The binder covers a mostly hydrophobic surface, built from helices and loops and edged with glutamates, on a Rap1a immunity protein domain-containing protein from Thalassospira sp. It is a 70-residue minibinder that lays two helices against this patch.

Target sequence: MKRLLCTILLSLVVLPSANADTGNDLLSMCSDSRDEAQLYCVTYINGIVDGLSIVPNKTFCAPTGVDWRQVRDISIEYINGLPEFRHVLAAILVNSAMTEAFPCQN

Starting binder sequence: DKDKDKKKEKLQRKKRRALLLKKLFKRTLDFIEELAEEDPGSSFLNSLAEQYAEQFEDIEKIVKIIMKTP

Folding the sequences together gives this model.
């Protein structure tokens, strides 16, 4: 019994692969009233948007003056409007929300 | 009347959002698959491509259901 428990514990040390958050994960943190969850919500969304803003084939073009509260609210409203897709990666959902709100001109 | 028109507009917006999501997801999947083809030894890129391809199949099914809604 002790040897079996050690074998099980050793197999449990296998590190889980890191997974990107889904829309469900993001909404869970954005709806949590704790300060740490709200910081996660804003920081995660801002990181996605900042990263996507500098890629060569970006799909959204936010005007000067758009701030992080606007970005958060646009993203959350979009995700709430598509409950069927909340299991999709949060980065894709945020990109879709920003592309709808601030499409780049042709 | 006005309520029917508002309900139609909300449905059409949801349809446009679903199609946009599908398009942007497909672009991301295509890019990941291109990277995996350029580095076939990358277990990370191969796993990511497989994960995104599975999720895209689900997205296609959900979009079809939404687009059929009268």
């Amino acid at each position: 019994m002790k040897r079996l428990l050690c074998t099980i514990l050793l197999s449990l040390v296998v590190l889980p692969s890191a997974n990107a958050d889904t829309g469900n994960d993001l909404l869970s943190m954005c709806s949590d009233s704790r300060d740490e969850a709200q910081l996660y919500c804003v920081t995660y969304i801002n990181g996605i948007v900042d990263g996507l803003s500098i890629v060569p084939n970006k799909t959204f073009c936010a005007p000067t003056g758009v701030d992080w509260r606007q970005v958060r609210d646009i993203s959350i409203e979009y995700i709430n409007g598509l409950p069927e897709f909340r299991h999709v990666l949060a980065a894709i959902l945020v990109n879709s929300a920003m592309t709808e709100a601030f499409p780049c001109q042709n | 009347d006005k309520d029917k028109d508002k309900k139609k507009e909300k449905l059409q917006r949801k349809k446009r959002r679903a199609l946009l999501l599908k398009k942007l997801f497909k672009r991301t999947l295509d890019f990941i698959e291109e990277l995996a083809e350029e580095d076939p030894g990358s277990s990370f890129l191969n796993s990511l491509a497989e994960q995104y391809a599975e999720q895209f199949e689900d997205i296609e099914k959900i979009v079809k259901i939404i687009m059929k809604t009268p």

At the start, the binder's first helix sets K14 and R17 beside the target's glutamates, while its L20, L21, L24 and F25 cover the neighboring surface. Its second helix gathers I59, I62, V63 and I66 around target F85.

All structures here, and all verdicts on whether an edit helps, harms or preserves binding, are computed rather than measured. Each round edits the parent sequence, the best binder so far, and is compared with it.

Round 1. What happens when R17A and L24Y are made together in the first helix?

Result: The pair is computed to be strongly unfavorable, and no reliable bound arrangement emerges. In the parent sequence, R17 forms salt bridges with target E77 and E100, while L24 rests on target T59, N95, S96 and T99. Alanine cannot make those bridges and tyrosine may be too bulky, but the two effects cannot be separated.

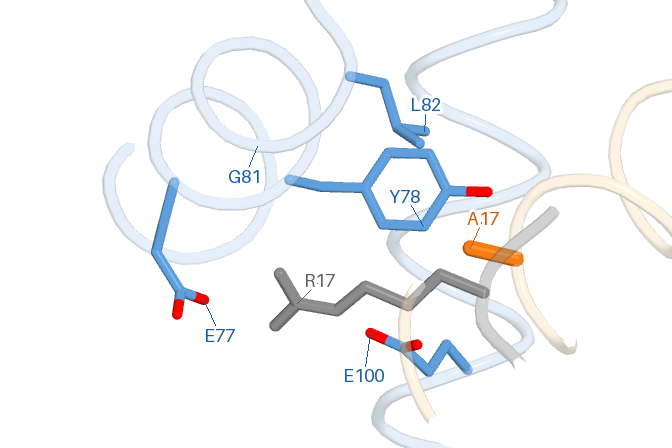
R17A beside target E77, Y78, L82 and E100, with the old side chain in gray, the new one in orange and target residues in blue. Throughout, dashed lines are the polar contacts of just the one model drawn; the description keeps to bonds found in a majority of the models.

Round 2. How does the binder fare with K14M and A18R, also in the first helix?

Result: This design is expected to be a much weaker binder, and its placement is uncertain. Methionine gives up the charge that pairs K14 with target E84. Arginine puts a long, charged side chain where the small A18 meets target F85. Either edit could be responsible.

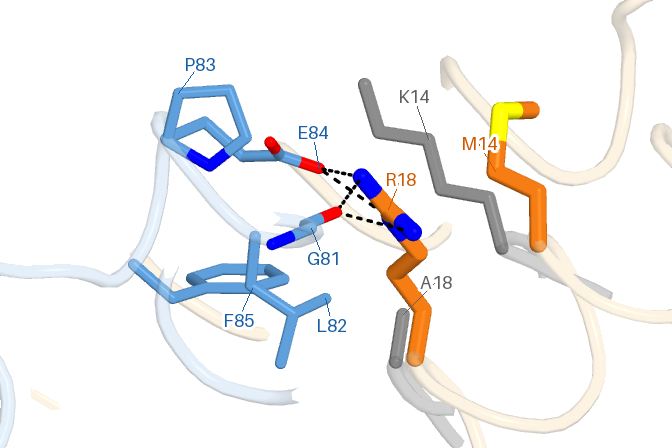
A18R and K14M near target L82, E84 and F85.

Round 3. What do D1N, at the binder's N-terminus, and T28S, in the first helix, do?

Result: Predicted binding is essentially unchanged, so the parent sequence stays. Position 1 has no lasting contact with the target in either form. T28 leans on target I92, which serine, one methyl group smaller, only grazes. That contact seems to matter little.

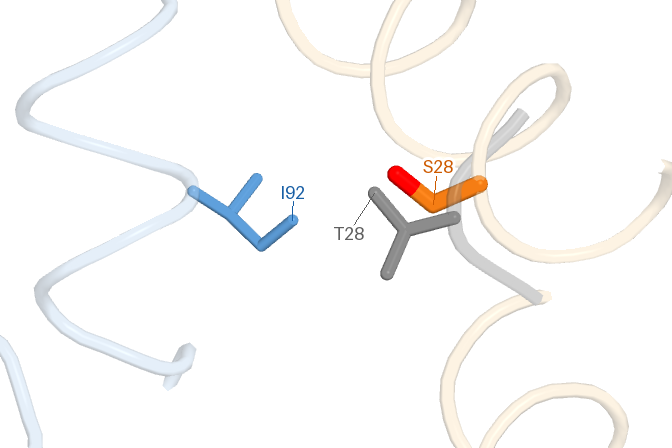
T28S next to target I92.

Round 4. What is the effect of Q55L in the second helix?

Result: The edit is computed to be unfavorable. Q55 brushes the target loop at H87, V88 and L89, whereas leucine keeps only a faint contact with H87. A long polar side chain may suit this edge of the interface, though such light contacts are thin evidence.

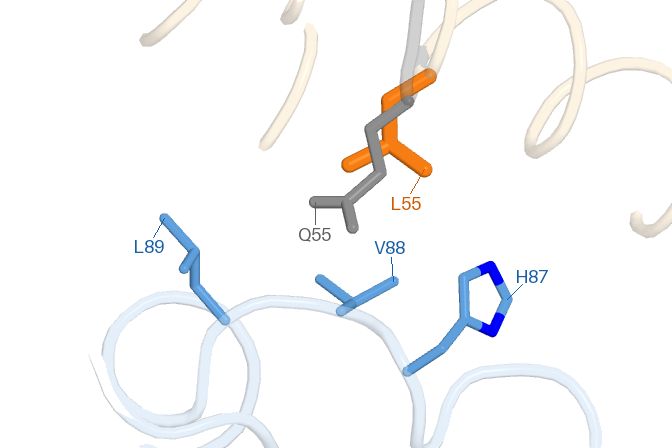
Q55L alongside target H87, V88 and L89.

Round 5. What follows from reversing a charge with R17E?

Result: A much weaker binder is expected. Glutamate retains the hydrogen bond involving the backbone at target Y78 and still lies against target Y78, L82 and E100. However, both salt bridges vanish, and its negative charge now sits close to target E100. Since the packing survives, the switch from attraction to repulsion is the likely cause.

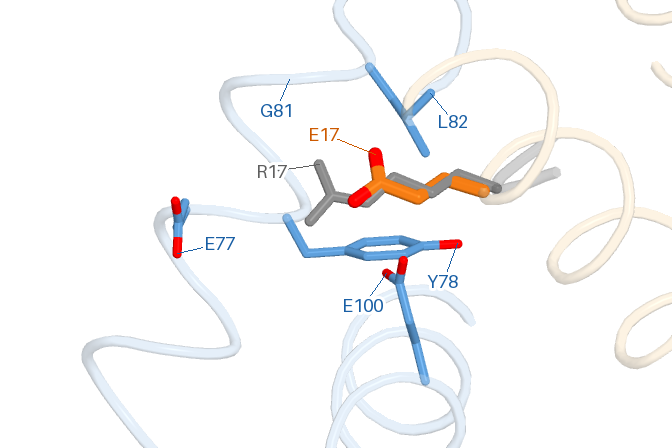
R17E among target E77, Y78, L82 and E100.

Round 6. How do L21R in the first helix and Q51H in the second affect the design?

Result: Together they are computed to be highly unfavorable, leaving no trustworthy model of the complex. L21 normally nestles against target F85 and L93, while Q51 has no stable contact. Burying a charge among hydrophobic side chains is a plausible cost, although Q51H may contribute too.

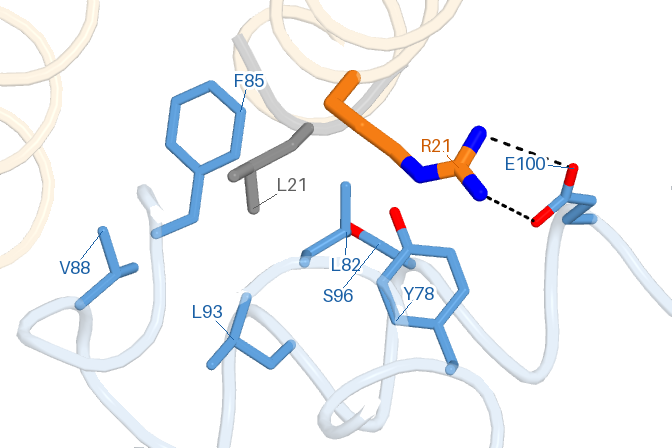
L21R with target residues including L82, F85, V88 and L93.

Round 7. What if the first helix takes R17F and F25M?

Result: The variant is expected to be a far weaker binder, and it cannot be positioned on the target with confidence. Phenylalanine cannot replace the salt bridges of R17. Methionine trades the flat ring of F25, which covers target V88 and I92, for a flexible chain. The share of each edit is unknown.

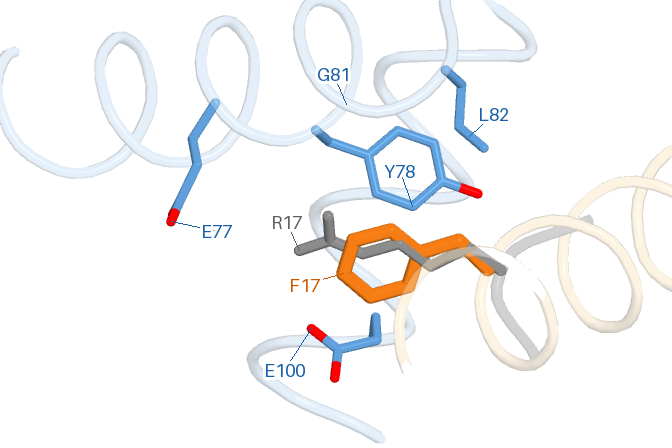
R17F near target E77, Y78, L82 and E100.

Round 8. What comes of L21Q and F25W, one helical turn apart?

Result: This combination is computed to be very unfavorable. Q21 still meets target F85 and L93 and adds a hydrogen bond to target S96. W25 still covers target V88 and I92, while binder L24 loses touch with target T99. A polar amide in a hydrophobic site, an oversized ring, or both may outweigh the new bond.

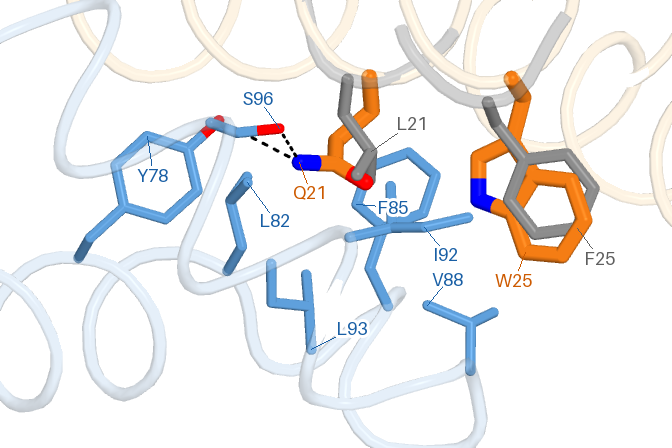
L21Q and F25W facing target F85, V88, I92, L93 and S96.

Round 9. How does the first helix respond to A18S and L24Q?

Result: The pair is computed to be favorable, and both edits enter the parent sequence. Serine stays against target F85, as alanine does. Q24 exchanges leucine's broad packing for a hydrogen bond to target N95 and contact with target S96, and binder L20 parts from target T99. The new bond may help, but neither edit can be credited alone.

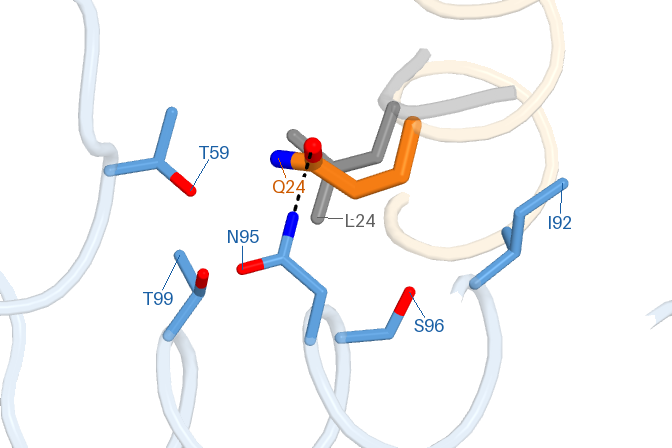
L24Q beside target T59, N95, S96 and T99.

Round 10. What happens when position 24 changes again, with Q24I?

Result: This design is expected to be a stronger binder and becomes the parent sequence, carrying S18 and I24. The hydrogen bond to target N95 is gone, but isoleucine spreads over target T59, N95, S96 and T99. Binder T28 also leaves target I92. A snug fit against these small polar residues appears to be worth more than the bond.

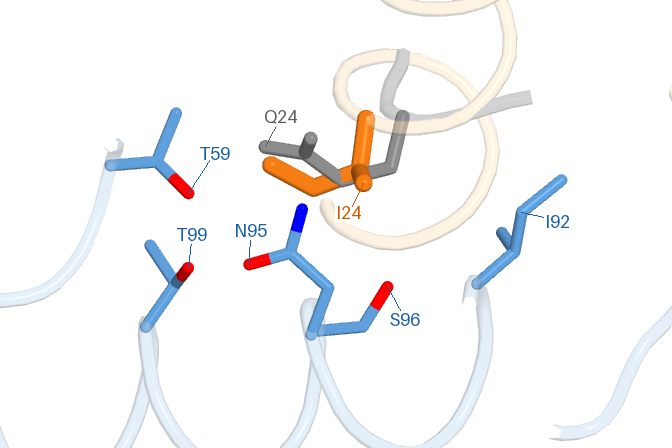
Q24I with target T59, I92, N95, S96 and T99.

Round 11. What does removing a negative charge from the second helix with D58S do?

Result: The edit is computed to be neutral and is not kept. Neither aspartate nor serine holds a contact with the target here, which fits the lack of effect.

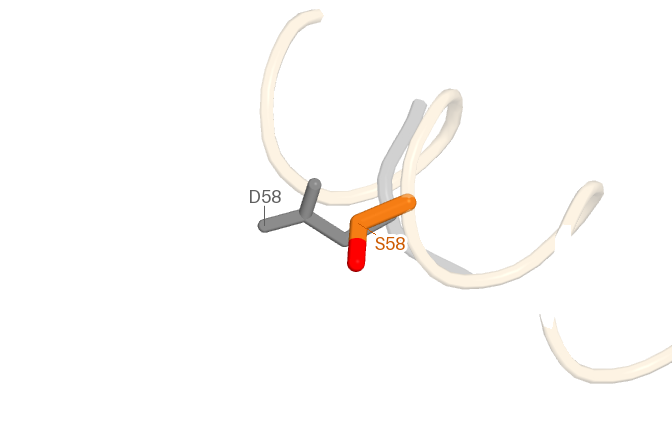
D58S, with no target residue close enough to draw.

Round 12. And what of F31Y in the first helix?

Result: Binding is expected to stay about the same, and the parent sequence keeps F31. Neither ring settles against the target, so the added hydroxyl presumably has no partner there.

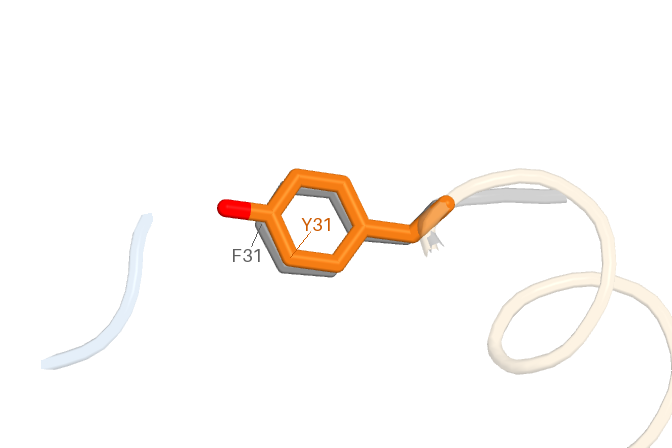
F31Y, with no part of the target near enough to appear.

Round 13. How does shortening a second-helix side chain with Q55N turn out?

Result: The design is expected to be a weaker binder. In the current parent sequence Q55 just reaches target H87, while asparagine, one methylene shorter, makes no persistent contact. Taken with Q55L, this suggests that both the length and the amide of glutamine matter, although the contact itself is slight.

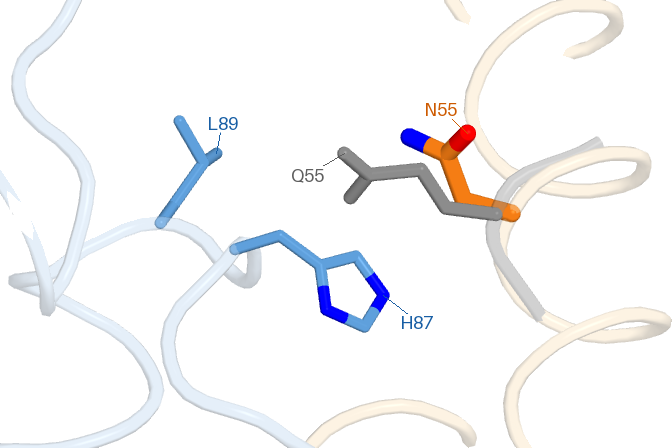
Q55N near target H87 and L89.

Round 14. What is the outcome of D3T, early in the first helix, with Q51L in the second?

Result: These edits are computed to be unfavorable. Neither position engages the target steadily before or after, so the contacts do not explain the loss.

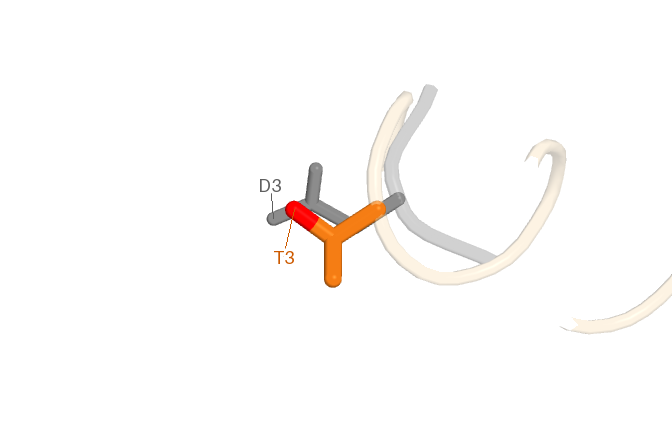
D3T, with no target residue within drawing distance.

Round 15. What if D58S is combined with K6E in the first helix?

Result: Predicted binding holds level, and neither edit is carried forward. Both positions lack stable target contacts in either form. Unlike R17E, this charge reversal lies outside the interface, which is probably why it is tolerated.

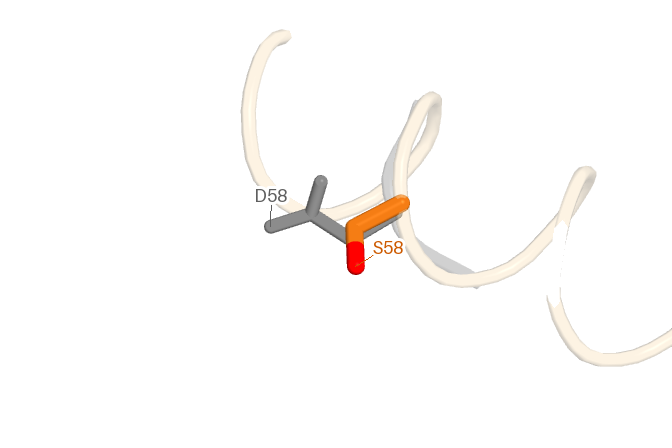
D58S, shown without target residues because none lies close by.

Round 16. What happens when lysine and arginine trade places through K14R and R17K?

Result: The swap is computed to be strongly unfavorable. R14 preserves the salt bridge with target E84. K17 keeps its packing, the hydrogen bond to target Y78 and the bridge to target E100, but loses the bridge to target E77. Elsewhere, binder L20 regains target T99 and binder I66 leaves target E84. Arginine's broad guanidinium group may be needed to span two glutamates, though K14R could share the blame.

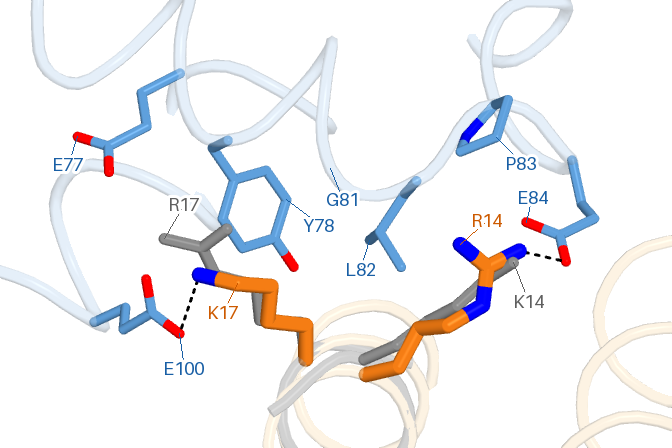
R17K and K14R among target E77, Y78, E84 and E100.

Round 17. What does Q51L do by itself?

Result: Alone, it is expected to give a weaker binder, so it could account for the outcome of round 14 without D3T. Neither glutamine nor leucine makes a lasting target contact, and the reason remains unclear.

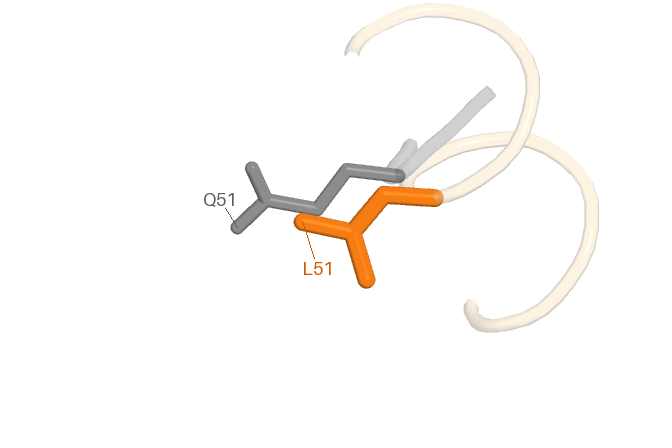
Q51L, with no target residue near enough to be shown.

Round 18. How does I24H in the first helix fare?

Result: Histidine is computed to be unfavorable here. It lies against target N95, S96 and T99 and hydrogen-bonds to S96, but lacks isoleucine's contact with target T59. Binder L20 and T28 gain contacts with target T99 and I92, respectively, while binder R27, Y52 and I66 lose their packing against target T59, L89 and E84. The ring may shift how the binder sits, at a cost the hydrogen bond does not repay.

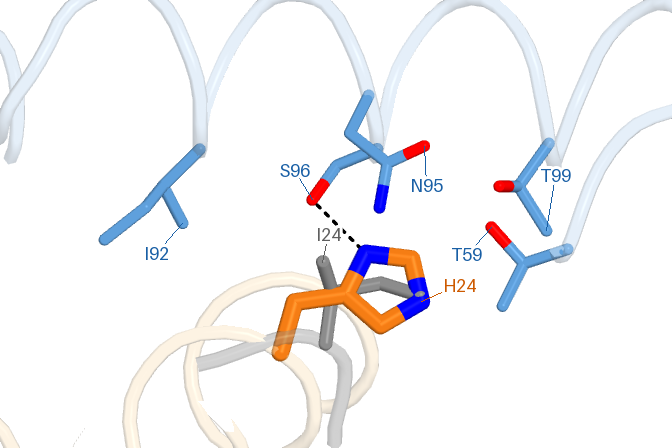
I24H beside target T59, N95, S96 and T99.

Which design is the best overall?

It is the parent sequence from round 10, which differs from the start by A18S and L24I. It is expected to be a stronger binder than the starting design, and its interface is predicted with confidence.

Final binder sequence: DKDKDKKKEKLQRKKRRSLLLKKIFKRTLDFIEELAEEDPGSSFLNSLAEQYAEQFEDIEKIVKIIMKTP

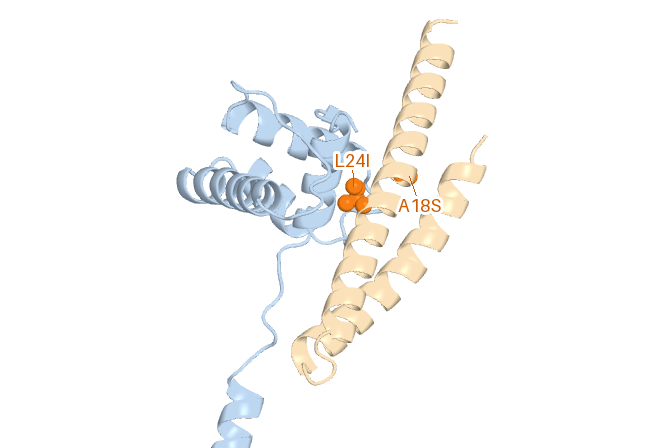
The whole final complex, with the target in pale blue, the binder in pale orange and the side chains changed by A18S and L24I as orange spheres.

What does this target want from a binder?

The predictions favor positive charges facing the target's glutamates. The clearest case is arginine at binder position 17, bridging target E77 and E100. Every design that replaces it is computed to be far worse, though only R17E isolates the position. Binder K14 supplies another bridge, to target E84.

In the center, they favor hydrophobic cover, with binder L21 on target F85 and L93, binder F25 on target V88 and I92, and a small residue such as serine at binder position 18 against target F85. The evidence for these comes from paired edits. Binder I59, I62, V63 and I66 also surround target F85, binder Y52 meets target L89, and binder R27 hydrogen-bonds to the backbone of target N57, but no round tests them.

At binder position 24, the predictions prefer isoleucine's packing to the hydrogen bonds of glutamine or histidine. They also favor keeping glutamine at binder positions 51 and 55, despite little or no target contact, while the edits tried at 1, 6, 28, 31 and 58 make little difference. They argue against a negative charge at 17 and, less certainly, against a large charged residue at 18 or a polar one at 21.